# Reading a nanobody's interface with a PsbP domain protein

The surface this nanobody covers has two main parts: a helix with the loop leading into it, and the neighboring face of a beta sheet. It belongs to a PsbP C-terminal domain-containing protein from a Cytophagia bacterium.

Target sequence: MKKLTTVFLIIISVLWSSQSFAQKLQSDEGNFSIEFPCTYQKESSEDEVQTTHKFTCDKDNVTFFLGYTVHETEIFGHSDLAQVSVDSFLETVGGEMVSQEEWKILKNPGLKSVMTINDGAVLINYRVVLVDQNQYQLVVLAAKEDFDEKAAEKFFKSFKLEK

Starting nanobody: QVQLQESGGGLVQPGGSLRLSCAASGDISNIKIVGWYRQAPGHQRELVAVKYDGATPYYTESVKGRFTISRDNARKMVYLQMNSLKPEDTAVYYCNAVEVLAAGGFTENTHYWGQGTQVTVSS

The two are predicted to dock like this:
Amino acid sequence: MKKLTTVFLIIISVLWSSQSFAQKLQSDEGNFSIEFPCTYQKESSEDEVQTTHKFTCDKDNVTFFLGYTVHETEIFGHSDLAQVSVDSFLETVGGEMVSQEEWKILKNPGLKSVMTINDGAVLINYRVVLVDQNQYQLVVLAAKEDFDEKAAEKFFKSFKLEK
Amino acid sequence: QVQLQESGGGLVQPGGSLRLSCAASGDISNIKIVGWYRQAPGHQRELVAVKYDGATPYYTESVKGRFTISRDNARKMVYLQMNSLKPEDTAVYYCNAVEVLAAGGFTENTHYWGQGTQVTVSS
């Protein structure tokens, strides 16, 4: 059994660009695709029961996150696990819930939420969906004055499960 | 950091009952998921029961109606009541606690495990 968390940084060099540009992520392992509005950085970690992959990019003072976790054993109660993810995120960041709604993709259970931190100074759109043994988290956050609703919607809408 | 220790295993005849206990030590304030797993010789570890904060428990199909998971936060205990035991329930049972925190912009799970307790159901 592996007890060590291994973090791998993958640096992608682009010979013709020092500018940040939109980058499509196609994950065969994760069975999904999404379009980031900027060049993303990837981190991965693994323990004896799960592997987590995180992708992050920043554009125009907006941060875009995607994380997915592959659970090595069967998981139950997908809707309740999604709720634990939302509640734990909110608690950890010390935020306030603005709204929470059902978010289903191909009938897979999920939640979409809007939260604030720092007395409303920072706005967070947090979404989670569970598909079989995979958990996907999508986050867009920025200072309230920098939050780009159209960019956030485009990011979330570009998320597609691949079968 | 959380440490877990199981107790209550043993030898029992088919149809009998056992209550497994799991004592937690350390800071359990962010433990949001508790569960029981089991592993029989030559098999992979499998989920038996899980309880999410604020939700009713879930059970693998073969133990529904026979097993009950419960949690007592004041005593830092997790329990598995096992009734109507069958030979196929023979395994090492592991307590599982999951710390759920946001780190780097995501909620992440950290699993803690006990060292296991043997349950043997034999006629």

Numbering runs sequentially along each chain, without an antibody numbering scheme. The binder's CDR2 loop lies against the target's Phe76 and the start of the helix, while CDR3 reaches between helix and sheet. Each variant makes one change to the template, meaning the best design so far. All structures and outcomes here are model predictions, untested by experiment.

## 1. Tyr52 to Asn

The binder's Tyr52, in CDR2, hydrogen bonds to the backbone of the target's Phe76 and packs against Phe76, Gly77, Asp80, Leu81 and Val84. With Asn here, the binder is predicted to stick far worse than the template. No reliable binding arrangement emerges. A short amide probably cannot replace both the ring's broad surface and the hydroxyl's reach.

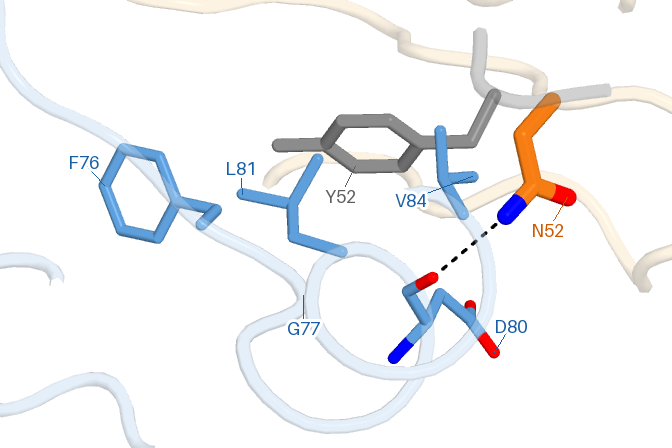
Tyr52 to Asn near the target's Phe76, Asp80 and Val84, with the old side chain gray, the new one orange and target residues blue. These views use one predicted model apiece and draw its polar contacts as dashes; a bond that most other predictions lack is treated as absent in the text.

## 2. Tyr52 to Ile

Ile replaces the same tyrosine, lying between the target's Phe76 and Val84. The change is likely a setback. The binder docks differently, with Ile52 against the target's Val122, Leu141 and Ala142, suggesting that hydrophobicity alone does not hold the original site.

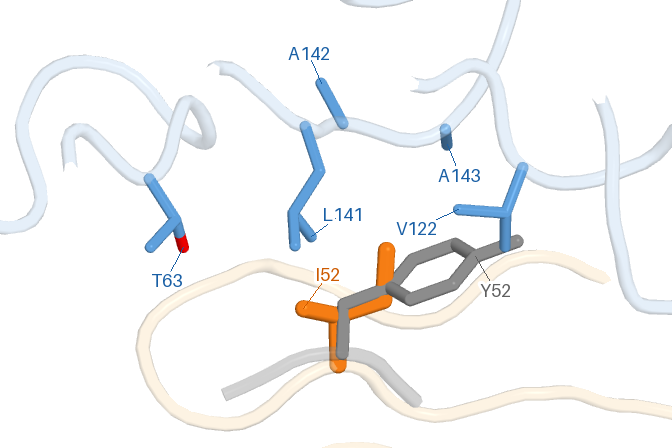
Tyr52 to Ile, with the designs superposed, near the target's Val122, Leu141 and Ala142.

## 3. Phe106 to Met

In CDR3, Phe106 rests on the target's sheet at Lys54, Phe65, Leu66, Gly67 and Gln137. The predicted outcome of Met for engagement of the target is a large loss. Met106 only grazes the target's Gln135 and Gln137, and the binder shifts, loosening packing at its own Ile33, Tyr37 and Tyr52. A flexible chain may seat the loop less firmly.

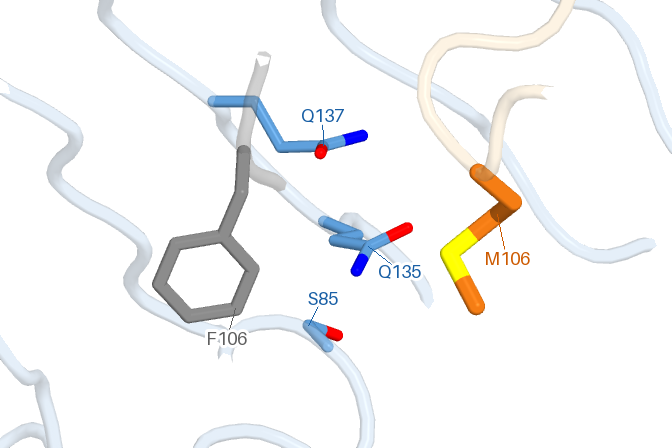
Phe106 to Met, with the designs superposed, near the target's Ser85, Gln135 and Gln137.

## 4. Thr107 to Asn

The binder's Thr107 packs on the target helix at Ser85, Ser88 and Phe89. Its side chain hydrogen bonds to the target's Tyr126 and Gln137, and its backbone also bonds to Gln137. After the change to Asn, predicted affinity is much lower. The model finds no convincing placement, perhaps because the amide is the wrong shape and too polar for this niche.

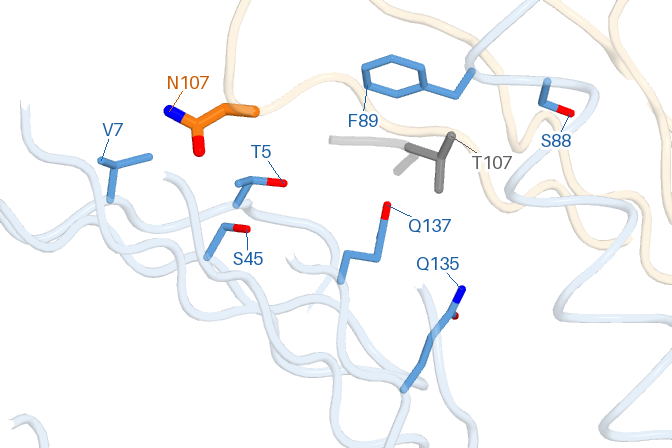
Thr107 to Asn, with the designs superposed, near the target's Ser88, Phe89 and Gln137.

## 5. Tyr52 to Leu

Leu now stands in for the tyrosine that bonds to the target's Phe76 backbone. This binder is expected to hold on far more weakly than the template. It settles in another orientation, with Leu52 on the target's Leu141 and Ala142. Like Ile, Leu lacks the flat ring and hydroxyl that seem to register CDR2.

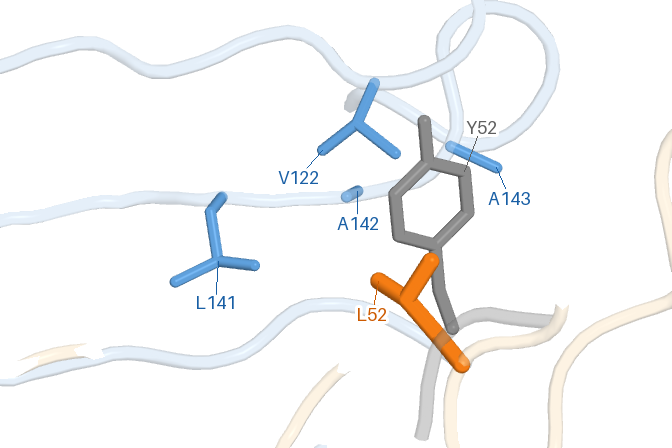
Tyr52 to Leu, with the designs superposed, near the target's Val122, Leu141 and Ala142.

## 6. Asp53 to Gly

Asp53, in CDR2, only brushes the target's Val84. Changing it to Gly is likely a major setback. No dependable complex is predicted, which so faint a contact cannot explain. Glycine may loosen the turn beside the binder's Tyr52.

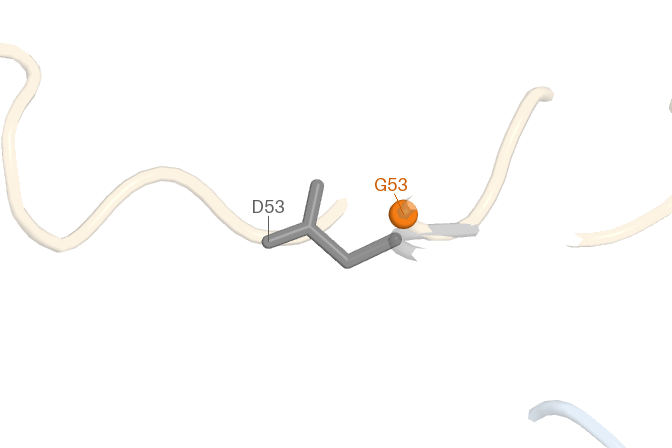
Asp53 to Gly, with the designs superposed and no target residue close enough to draw.

## 7. Asp53 to Ser

Ser puts a small polar side chain at the same position, on the fringe of the target's Val84. The computed result is a large loss of engagement. The binder's placement is again uncertain, so glycine's flexibility cannot be the whole story. The Asp side chain itself may support the loop.

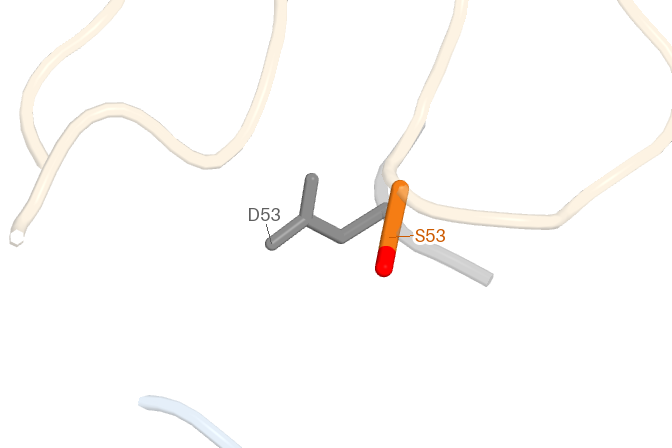
Asp53 to Ser, with the designs superposed and no target residue in drawing range.

## 8. Tyr58 to Arg

The binder's Tyr58, in CDR2, packs on the target's Phe76, Gly77 and Asp80 and hydrogen bonds to Asp80. With Arg, predicted affinity is about the same, and the template stays. Arg58 keeps the Phe76 and Gly77 packing and forms a salt bridge with Asp80. That gain may be offset elsewhere, as the binder's Thr107 loses its bond to the target's Tyr126.

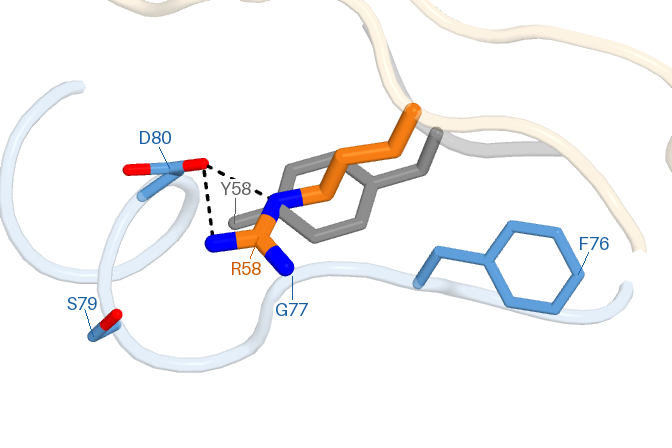
Tyr58 to Arg beside the target's Phe76, Gly77 and Asp80.

## 9. Tyr58 to Lys

Lys is the other positive replacement tried for this tyrosine beside the target's Asp80. The binder bearing it is predicted to stick better and becomes the new template.

Lys58 packs on the target's Phe76 and Gly77 and forms a salt bridge with Asp80. The binder's Lys32 and Trp113 gain packing on the target's Val84 and Thr73, respectively. Arg makes the same bridge and suffers the same losses elsewhere, so charge alone is not the explanation. The slimmer Lys may let the binder settle more comfortably.

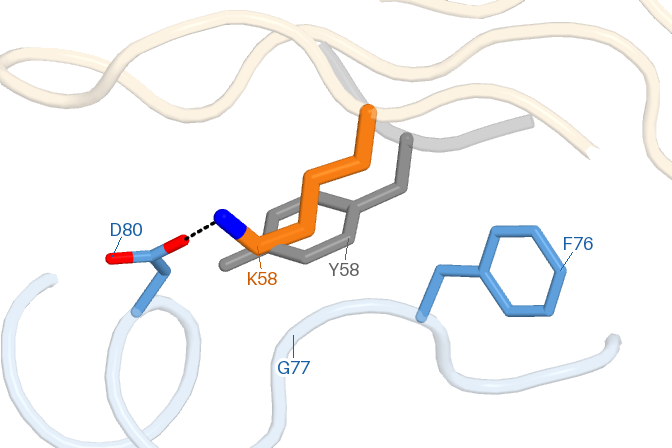
Tyr58 to Lys beside the target's Phe76, Gly77 and Asp80.

## 10. Thr107 to Ala

In the Lys58 template, Thr107 packs on the target's Ser85, Ser88 and Phe89 and bonds to Gln137 through both side chain and backbone. Ala is likely a step back. Only the Ser85 packing and the backbone bond survive, suggesting that a methyl group underfills the space.

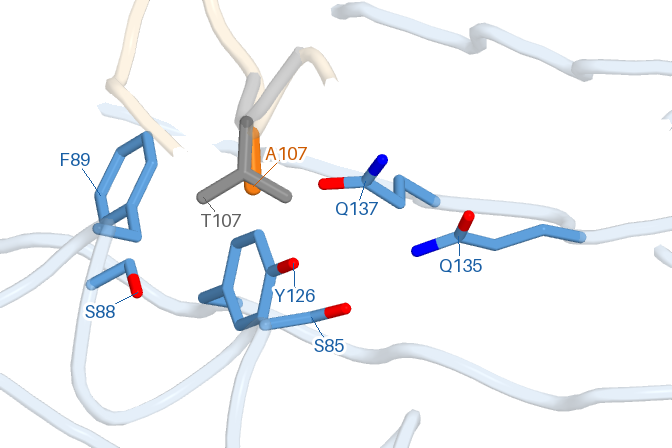
Thr107 to Ala near the target's Ser85, Ser88, Phe89 and Gln137.

## 11. Ala103 to Glu

Ala103, in CDR3, makes only glancing contact with the target's Lys54. The modelled outcome of Glu is essentially no change, and Ala stays. Glu103 remains just as peripheral and forms no salt bridge. A nearby opposite charge seems to offer little unless the groups actually meet.

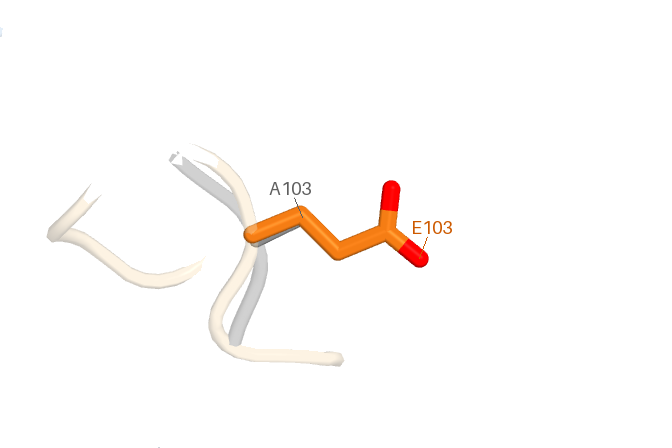
Ala103 to Glu, with no target residue close enough to draw.

## 12. Tyr52 to Glu

In this template, Tyr52 still bonds to the target's Phe76 backbone and packs on Phe76, Asp80, Leu81 and Val84. After the change to Glu, computed affinity is far lower. No trustworthy arrangement is found. Besides removing the ring, Glu would bring a negative charge to a partly hydrophobic patch beside the target's Asp80.

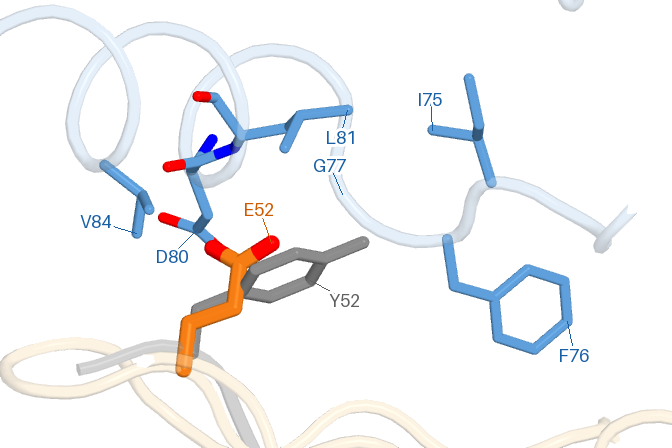
Tyr52 to Glu, with the designs superposed, near the target's Phe76, Asp80, Leu81 and Val84.

## 13. Val50 to Ala

Val50, in CDR2, lightly touches the target's Phe76. The binder bearing Ala is predicted to stick less well than the template. Ala50 has no lasting target contact, and the binder's Ile33 comes off the target's Val84. Valine's bulk may help position its neighbors.

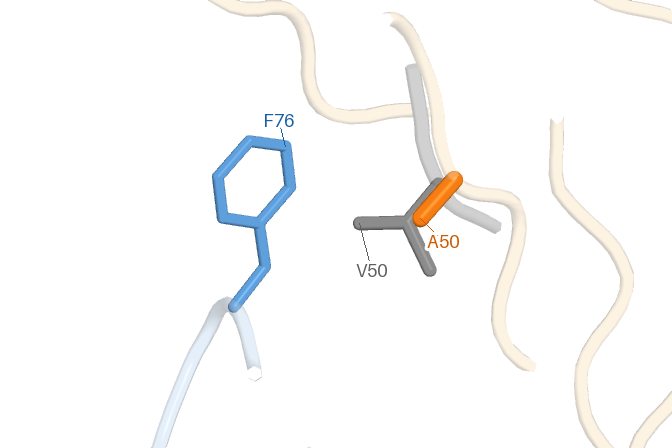
Val50 to Ala near the target's Phe76.

## 14. Phe106 to Ile

The binder's Phe106 now lies on the target's Thr52, Lys54, Phe65 and Gln137. Changing it to Ile is likely an improvement, and this variant becomes the template, with Lys58 retained.

Ile106 packs on the target's Lys54, Gly67 and Gln137. Next door, the binder's Thr107 trades its packing on the target's Ser88 and Phe89 for hydrogen bonds to Tyr126 and the Ser85 backbone. A compact, branched side chain may seat the loop better than either the ring or flexible Met.

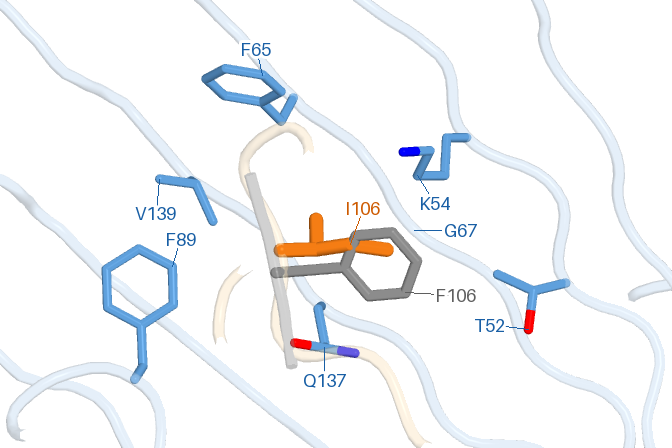
Phe106 to Ile near the target's Lys54, Phe65, Gly67 and Gln137.

## 15. Thr107 to Leu

Thr107 now packs on the target's Ser85 and hydrogen bonds to Tyr126, Gln137 and the Ser85 backbone. For Leu, the predicted effect on engagement is a loss. Leu107 packs on the target's Ser85, Ser88 and Phe89 but keeps only its backbone bond to Gln137. Its bulk may displace the loop, since the binder's Val100 leaves the target's Val84.

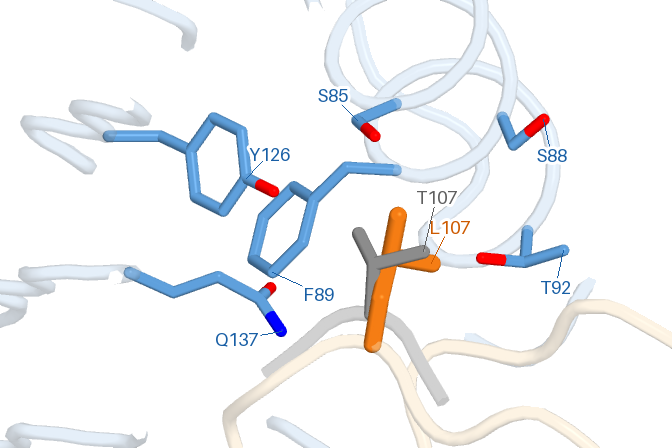
Thr107 to Leu near the target's Ser85, Ser88, Phe89 and Gln137.

## 16. Ala102 to Pro

Ala102, in CDR3, packs on the target's Phe89 and Thr92 and makes a backbone hydrogen bond to Thr92. With Pro, expected affinity is much lower. The packing remains, but the bond disappears, and the binder's Tyr37 loses the target's Thr73. Proline has no backbone NH to donate and restricts the loop's shape, and either could be responsible.

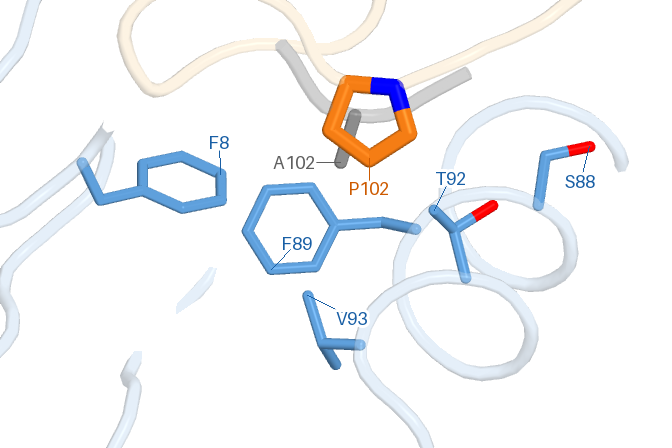
Ala102 to Pro near the target's Ser88, Phe89 and Thr92.

## 17. Thr107 to Val

Val swaps a methyl for the Thr107 hydroxyl that bonds to the target's Ser85, Tyr126 and Gln137. This binder is predicted to stick about as well as the template, which keeps Thr. Val107 packs on the target's Ser85 and Phe89 and retains the backbone bond to Gln137. Set beside Asn, Ala and Leu, this suggests that a small, beta-branched shape matters more than side-chain hydrogen bonds.

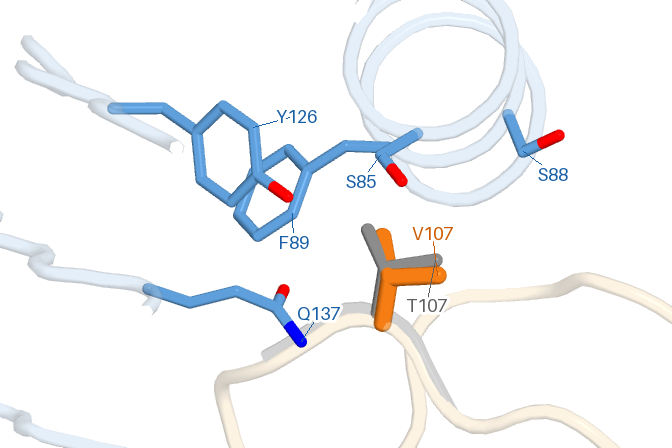
Thr107 to Val near the target's Ser85, Phe89, Tyr126 and Gln137.

## 18. Asp53 to Asn

Asn keeps the shape of Asp53, which just skims the target's Val84, but removes its charge. The change is likely a setback. Asn53 makes no persistent target contact, and the binder's distant Thr107 trades its bonds to the target's Ser85 and Tyr126 for packing. The carboxylate may help organize CDR2, though the contacts do not show how.

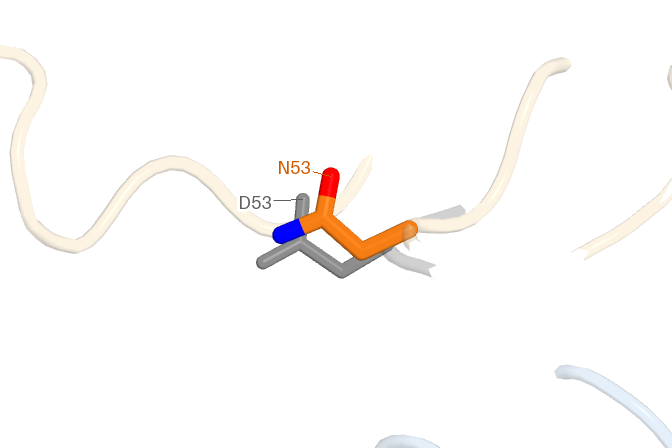
Asp53 to Asn, with no target residue near enough to draw.

## What this target wants from a binder

The best design carries two changes, Tyr58 to Lys and Phe106 to Ile. It is predicted to bind better than the starting nanobody, with a confidently modelled interface.

Final nanobody: QVQLQESGGGLVQPGGSLRLSCAASGDISNIKIVGWYRQAPGHQRELVAVKYDGATPKYTESVKGRFTISRDNARKMVYLQMNSLKPEDTAVYYCNAVEVLAAGGITENTHYWGQGTQVTVSS

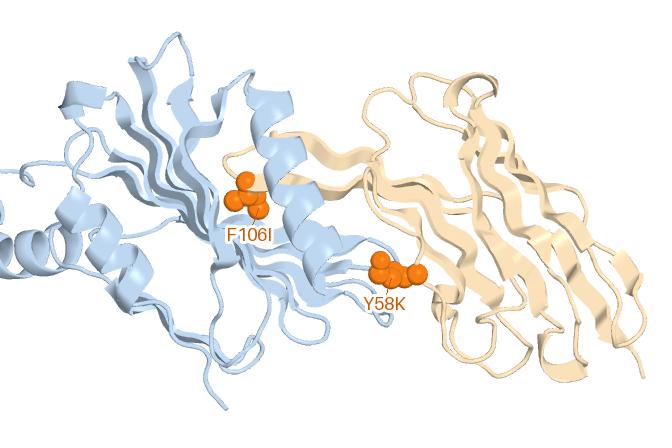
The final complex, with the target pale blue, the binder pale orange and the changed side chains as orange spheres.

In CDR2, the predictions favor Tyr52, whose ring covers the target's Asp80, Leu81 and Val84 while it bonds to the Phe76 backbone. They favor Lys at binder position 58, paired with the target's Asp80. Val50 and Asp53 are worth keeping despite their light contacts.

In CDR3, they favor compact, hydrophobic Ile106 against the target's sheet, a small beta-branched Thr or Val at 107, and Ala102 with its backbone free to bond to the target's Thr92. Position 103 tolerates Glu without benefit. Salt bridges from the binder's Lys32 and Glu108 to the target's Glu91 and Lys54 also appear in the final model, though neither residue was varied.

The predictions argue against aliphatic or short polar replacements for the binder's Tyr52, shrinking Val50, removing the Asp53 carboxylate, Pro at 102, Met at 106, and side chains at 107 that depart from threonine's size and shape.